Mutating an antibody Fv against arsenate reductase

Target, arsenate reductase: MAVNQEEGQRMVSDITSLRPKGRQPRGVVTLYHNPDCSTSRRALALIEASGEVPVVIEYLKTPPSSSRLKSLAREMGIPVRGLLRKKETVYAEHDLDDPKWSDDDLLGFVVQYPRLLERPIVETPNGARICRPAELVLDLLTYMNP

Starting binder, with VH and VL each numbered sequentially: VH: QVQLVQSGAEVKKPGESVKVSCKASGYRFSRNLNHWVRQAPGQGLEWMGWILPIFDKAQYNEKFKGRVTITADKSTSTAYMELSSLRSEDTAVYYCARMTINTAYWGQGTTVTVSS VL: DIQMTQSPSSLSASVGDRVTITCKASQNDDDELAWYQQKPGKAPKLLISSDDILQSGVPSRFSGSGSGTDFTLTISSLQPEDFATYFCQQLDISNFTFGQGTKVEIK

The two are predicted to dock like this:
């Protein structure tokens, strides 16, 4: 079995229109990835072990929009502040724990300082989650591989 | 409540194989990596590989050059590590473990002695 | 692959001493590090996860700190039961890298 697939391709397809009525649709697995983060690399490895080819977004190079981030937080069922890495120096420097900061303020900080985004984030047809530890990704994949 | 219980000590001769079992309880075995780590006398910890039972997918440390095989039986929540073509340098305590970035549970260890 | 280098390889100290063990990663992992304690004949025990989070039941004299490539385990007042070997660890996708270990001997 191949250990690593380095396609480097972004897979964008809508295959749900091709599936029989009554079957749950296959969907895209998206990974918000930091290749310098071991937890993020482990999440990628687990997705690949499941047989999926994920869409990989290196968010430090291609930051998600604030509207996309807000949508992810809503999908996860967490507050926007839950998307932020508290260990980043910029978090303390701007006192981002202070409740004076609105959701839109916090999203603005993440767009300006993409390192603030907690990772990895995985989104599948089963939901979205910050996968720390990386093994949490398996709950998002089980639906697709019973 | 989490437990990893390993099979008993083994004495082997060079060239033989050993298969160590690890029975897990208290967590969802199939959805967690089952790791194997060994420790030679007086030495540090050496990672051997893992298995992810839900997909029957394993990954190995290249050092063992295809001598190690890790398998799992989801119905019994038991993982197995088999090491073939044993050498005296394989004398070690072999551990199974469930390790993540924020938790760790280890089996009690299985001593494997390889001597002529 | 990330290599973890611990120092010192061993040390001797008296009860009550402050002990510091360091762990250096070969490259910035932009992730977290764990510390383990191992006593002779026993499996390793997780002490600290996520650089500085003390595990349940671990005495408060243990602490972790650091970021980037440099991490430190501190025992603020060494006790006789702290005689053990200490390992740092990062979880890598291809290797679960442990430091070489630091043996702490009580005088």

All structures and outcomes here come from computational prediction, not from experiment.

1. Problem: Would VL D31E+D51V hurt how this binder sticks to the target? Solution: No, little effect is predicted. Lengthening VL Asp31 moves its salt bridge from target Arg132 to Arg85, while uncharged VL Val51 gives up a bridge to target Lys87. The contacts do not explain why that loss is tolerated. The starting design remains the template, the best design so far.

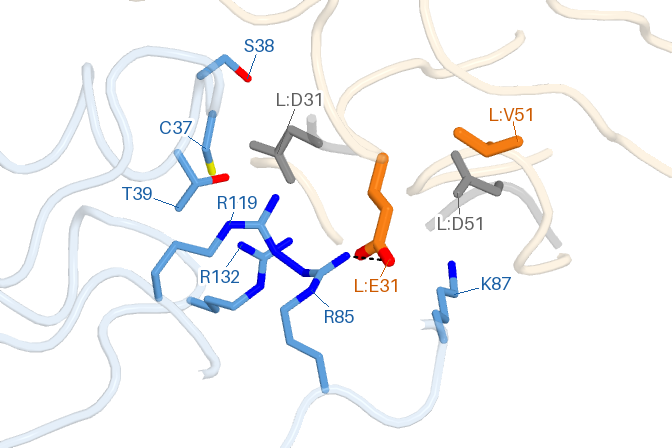
VL D31E+D51V near target Arg85, Lys87 and Arg132, with old side chains gray, new ones orange and target residues blue. In every panel, a dashed line is a polar contact in that particular model; some don't hold up in repeat predictions, and the text doesn't count them.

2. Problem: How does VH K57L+T100N rate: helps, hurts or neutral? Solution: It is predicted to help, and becomes the template. VH Leu57 only grazes target Ala49, where lysine packed, and VH Asn100 rests on target Pro133 as threonine did. The binder shifts, adding hydrogen bonds from VH Asn102, VL Asp31 and VL Asp92 to target Arg132, Ser38 and Arg42, respectively. These may outweigh contacts lost by VL Asp29 and Ile93, but neither mutation can be credited alone.

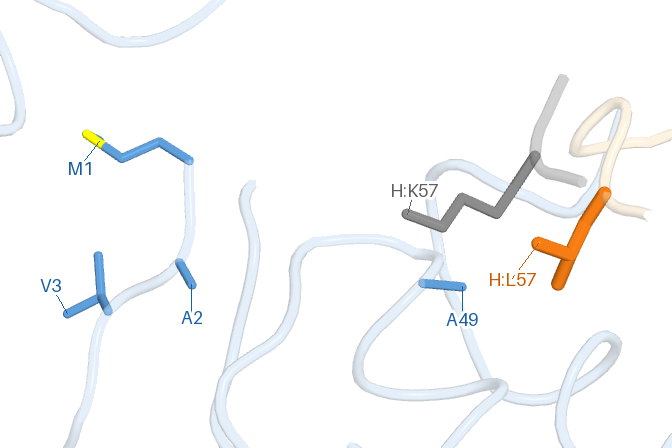
VH K57L near target Ala49 and Met1 to Val3.

3. Problem: What is the expected binding outcome of VH L52A + VL D30E+E32Y? Solution: Likely far worse than the template, which stays. VH Ala52 no longer reaches target Leu138. VL Glu30 makes more salt bridges but approaches negatively charged target Glu88, and VL Tyr32 cannot keep the bridges to target Lys87 and Arg132. The binder also shifts and sheds other bridges, so both packing and charge pairing may be at fault.

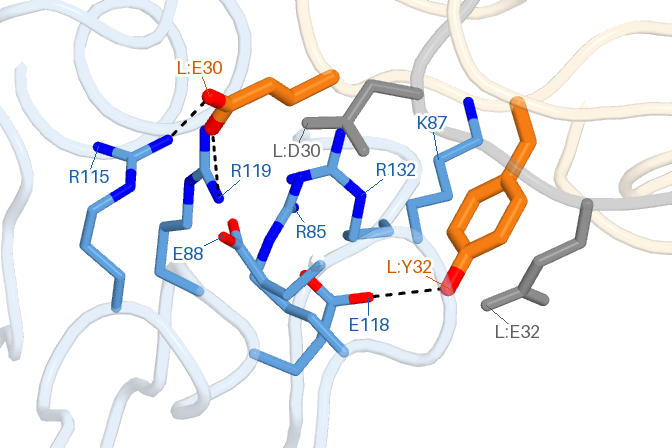
VL D30E+E32Y near target Lys87, Glu88, Arg115 and Arg132.

4. Problem: Is VH L33Y + VL E32D+D92F harmful or helpful to the complex? Solution: Helpful in the prediction, so this mutant becomes the template. VH Tyr33 keeps leucine's packing against target Arg42 and Glu135, and the shorter VL Asp32 still pairs with target Lys87 and Arg132. VL Phe92 loses a bridge to target Arg41 but retains the backbone hydrogen bond to Arg42. A new hydrogen bond from VH Asn100 to target Glu135 may contribute, though no mutation is isolated.

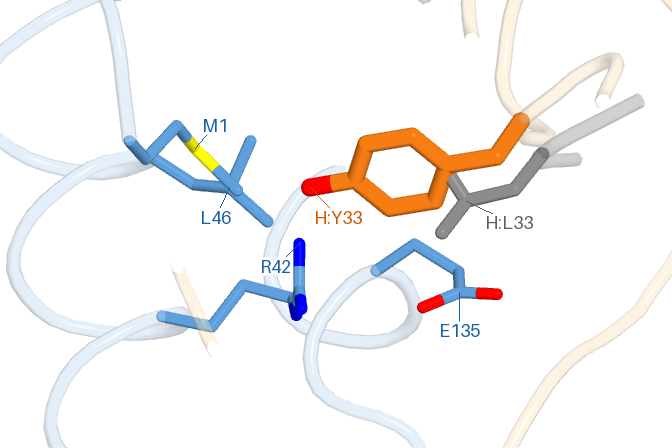
VH L33Y near target Arg42, Leu46 and Glu135.

5. Problem: Does VH L57T + VL D51T strengthen or weaken the complex? Solution: It weakens the modelled complex, and the template stays. VH position 57 has no stable contact either way. VL Thr51 loses the bridge to target Lys87, which VL Asp52 picks up, and VH Asn100 loses its bond to target Glu135. Since the first mutant tolerates losing VL Asp51, the cause is uncertain.

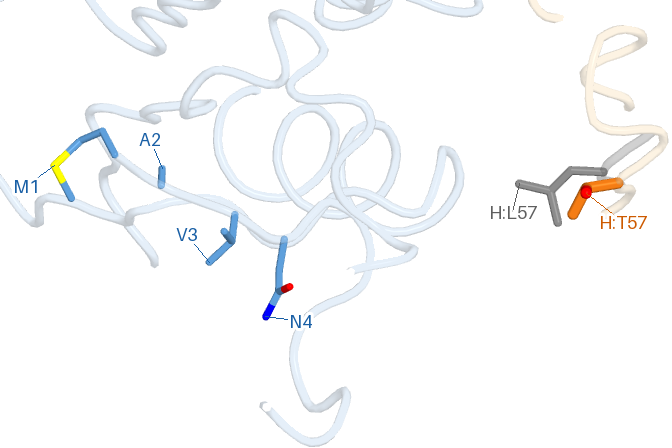
VH L57T near target Met1 to Asn4.

6. Problem: Would VH L57Q+I101Y hurt binding? Solution: Yes, it is predicted to hurt badly, and is dropped. VH position 57 remains out of stable contact. VH Ile101 lies against target Arg132 and Pro133, whereas tyrosine finds no lasting partner, and hydrogen bonds from VH Asn100, VH Asn102 and VL Phe92 disappear. The ring may be too bulky for this spot.

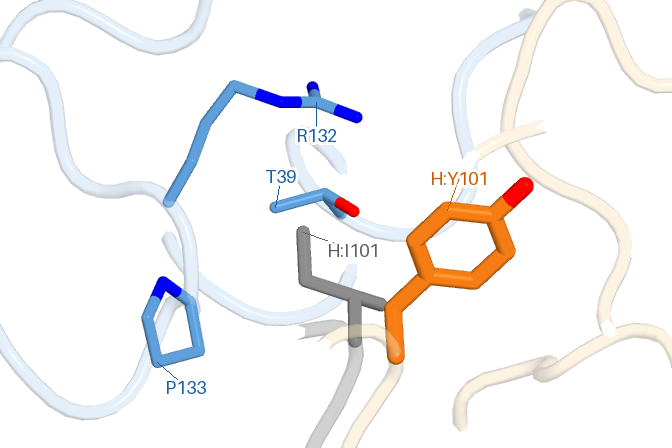
VH I101Y near target Thr39, Arg132 and Pro133.

7. Problem: How is VH D56H+L57W expected to bind relative to the template? Solution: Likely comparably, so the template stays. Neither side chain at VH position 56 engages the target steadily. VH Trp57 adds packing against target Ala45 and Leu46 that leucine lacks, suggesting that extra contact here need not bring a benefit.

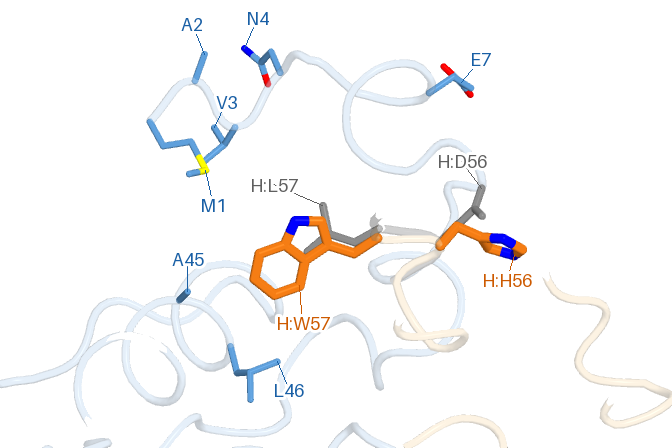
VH D56H+L57W near target Ala45 and Leu46.

8. Problem: Is VH A58T + VL I93S harmful or helpful? Solution: It is predicted to be helpful and becomes the template. VH position 58 has no stable contact before or after. VL Ser93 trades isoleucine's packing on target Arg41 for a backbone hydrogen bond to Arg42, which VL Leu91 also gains. Despite contacts lost by VH Tyr33 and VL Asp30, the smaller side chain may let the loop settle against the target helix. An indirect effect of VH Thr58 remains possible.

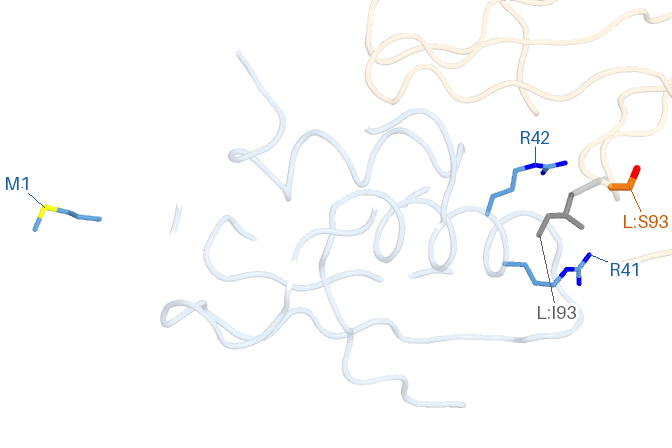
VL I93S near target Arg41 and Arg42.

9. Problem: Does VL D31E+S94L strengthen or weaken the complex? Solution: It is computed to weaken it, and is not kept. VL Asp31 bridges target Lys87 and Arg132, but glutamate merely brushes Lys87. VL Leu94 makes fuller contact with target Arg42 than serine, and VL Asp32 takes up Arg132, apparently without compensating. VH Asn100 also loses its bond to target Glu135.

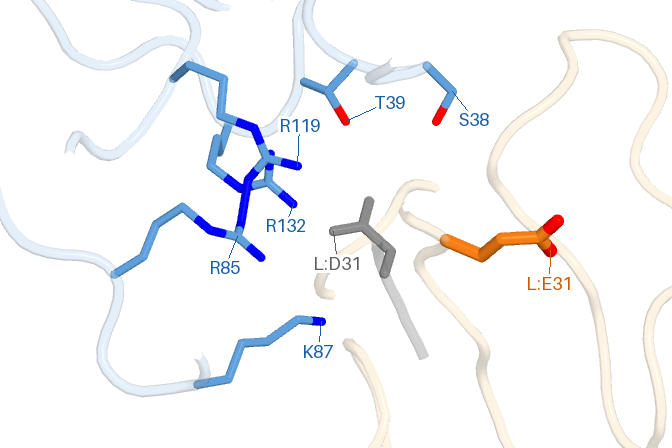
VL D31E near target Lys87 and Arg132.

10. Problem: Would VH I101V + VL S94L hurt binding? Solution: Yes, a large loss is predicted, so the template stays. One carbon smaller, VH Val101 keeps target Pro133 but loses Arg132. VL Leu94 again lies against target Arg42, while VL Asp29 and Phe92 each lose a hydrogen bond. The result fits a need for isoleucine's shape, although VL S94L may share the blame.

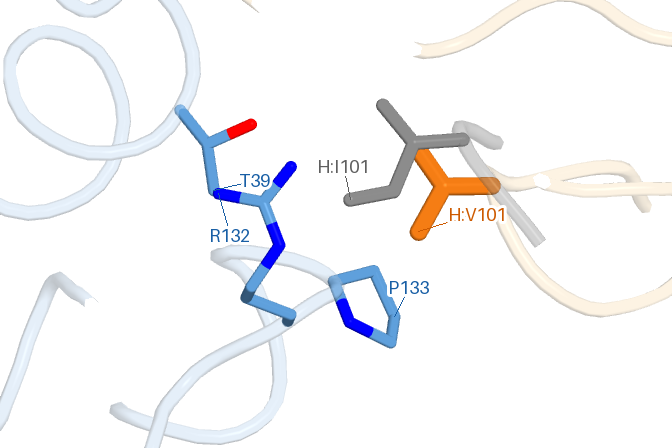
VH I101V near target Arg132 and Pro133.

11. Problem: How does VH P53A + VL L91I rate: helps, hurts or neutral? Solution: Neutral in the prediction, leaving the template unchanged. VH position 53 has no lasting contact in either form. VL Ile91 loses the backbone hydrogen bond to target Ser38 but preserves the one to Arg42. Renewed packing by VH Tyr33 may offset this and the lost bridge from VL Asp30 to target Arg119.

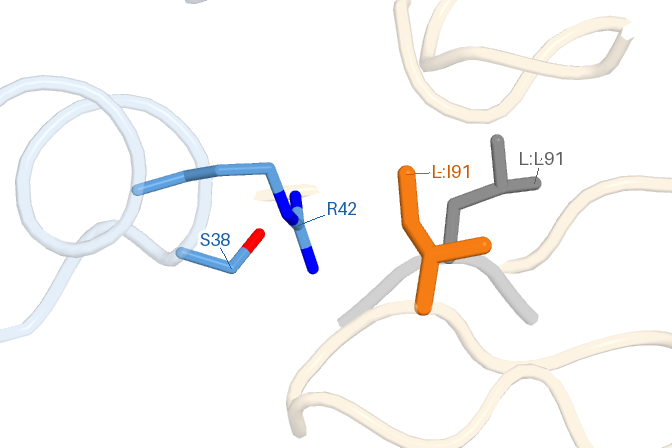
VL L91I near target Ser38 and Arg42.

12. Problem: What binding outcome is expected for VH F55G + VL D52E? Solution: Likely severely impaired, and the template stays. VH Phe55 covers a largely nonpolar patch of target Leu46, Ala49, Ser50, Leu138 and Met144, while VL Asp52 has no stable partner. The mutant cannot be placed reliably, so its contacts are unknown, but removing the aromatic ring is the likelier cause.

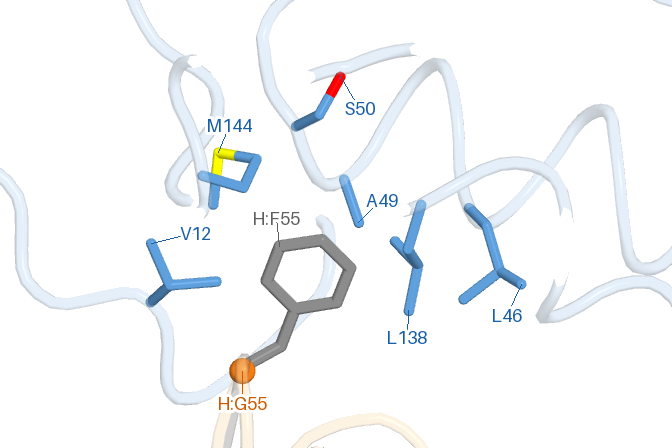
VH F55G, laid onto the template's pose, near target Leu46, Ala49, Leu138 and Met144.

13. Problem: Is VL D30E+F92L harmful or helpful? Solution: It is predicted to be harmful and is discarded. VL Glu30 keeps the bridge to target Arg115, loses that to Arg119 and approaches acidic Asp36. VL Leu92 loses the backbone hydrogen bond to target Arg41, and both its neighbours lose theirs to Arg42. Charge repulsion, a loosened loop or both could be responsible.

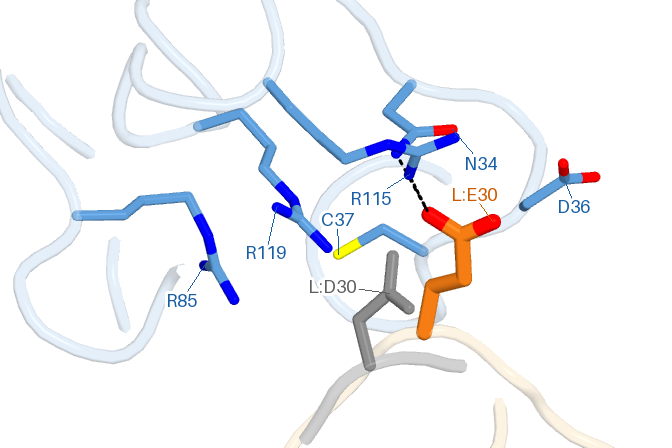
VL D30E near target Asp36, Arg115 and Arg119.

14. Problem: Does VH R31N + VL D31E+L91I strengthen or weaken the complex? Solution: It greatly weakens the modelled complex, and the template stays. VH Asn31 still touches target Leu138 but loses Asn145 and the bridge to Asp139. VL Glu31 keeps target Arg132 and exchanges Lys87 for hydrogen bonds to Ser38 and Thr39. VL Ile91 loses its backbone bonds. Both VL mutations also appear in neutral mutants, which points to VH R31N without isolating it.

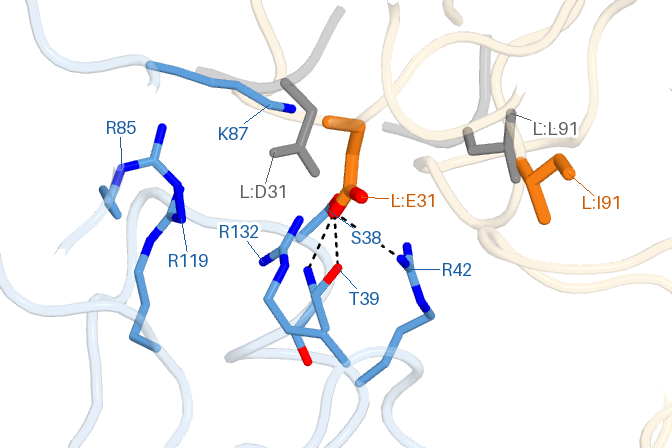
VL D31E+L91I near target Ser38, Thr39, Arg42 and Arg132.

The best design is mutant 8, carrying VH L33Y+K57L+A58T+T100N and VL E32D+D92F+I93S. Its interface is confidently modelled and predicted to be far better than the starting one.

Its sequence: VH: QVQLVQSGAEVKKPGESVKVSCKASGYRFSRNYNHWVRQAPGQGLEWMGWILPIFDLTQYNEKFKGRVTITADKSTSTAYMELSSLRSEDTAVYYCARMNINTAYWGQGTTVTVSS VL: DIQMTQSPSSLSASVGDRVTITCKASQNDDDDLAWYQQKPGKAPKLLISSDDILQSGVPSRFSGSGSGTDFTLTISSLQPEDFATYFCQQLFSSNFTFGQGTKVEIK

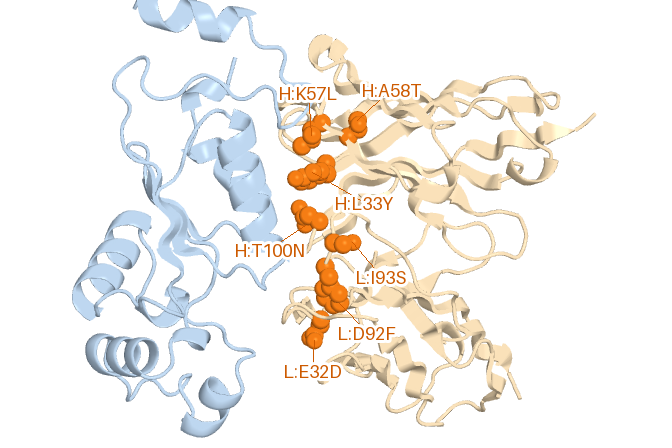
The whole complex, with the target pale blue, the binder pale orange and side chains changed from the start as orange spheres.

Against this target, the predictions favor two nonpolar anchors: aromatic VH Phe55 on the patch around target Leu46 and Leu138, and VH Ile101 against target Arg132 and Pro133. Nearby, they favor positive VH Arg31 opposite target Asp139, with VH Tyr33 and Asn100 at target Glu135. Short acidic side chains at VL positions 30 to 32 and 51 suit the basic surface of target Lys87, Arg115, Arg119 and Arg132. VL positions 91 to 93 hold target Ser38, Arg41 and Arg42 through their backbone, apparently aided by a small residue at 93.

The predictions argue against removing the VH Phe55 ring, resizing VH Ile101, neutralizing VH Arg31 or lengthening VL Asp30 toward the target's own acids. Because every mutant combines mutations, each of these preferences remains an inference.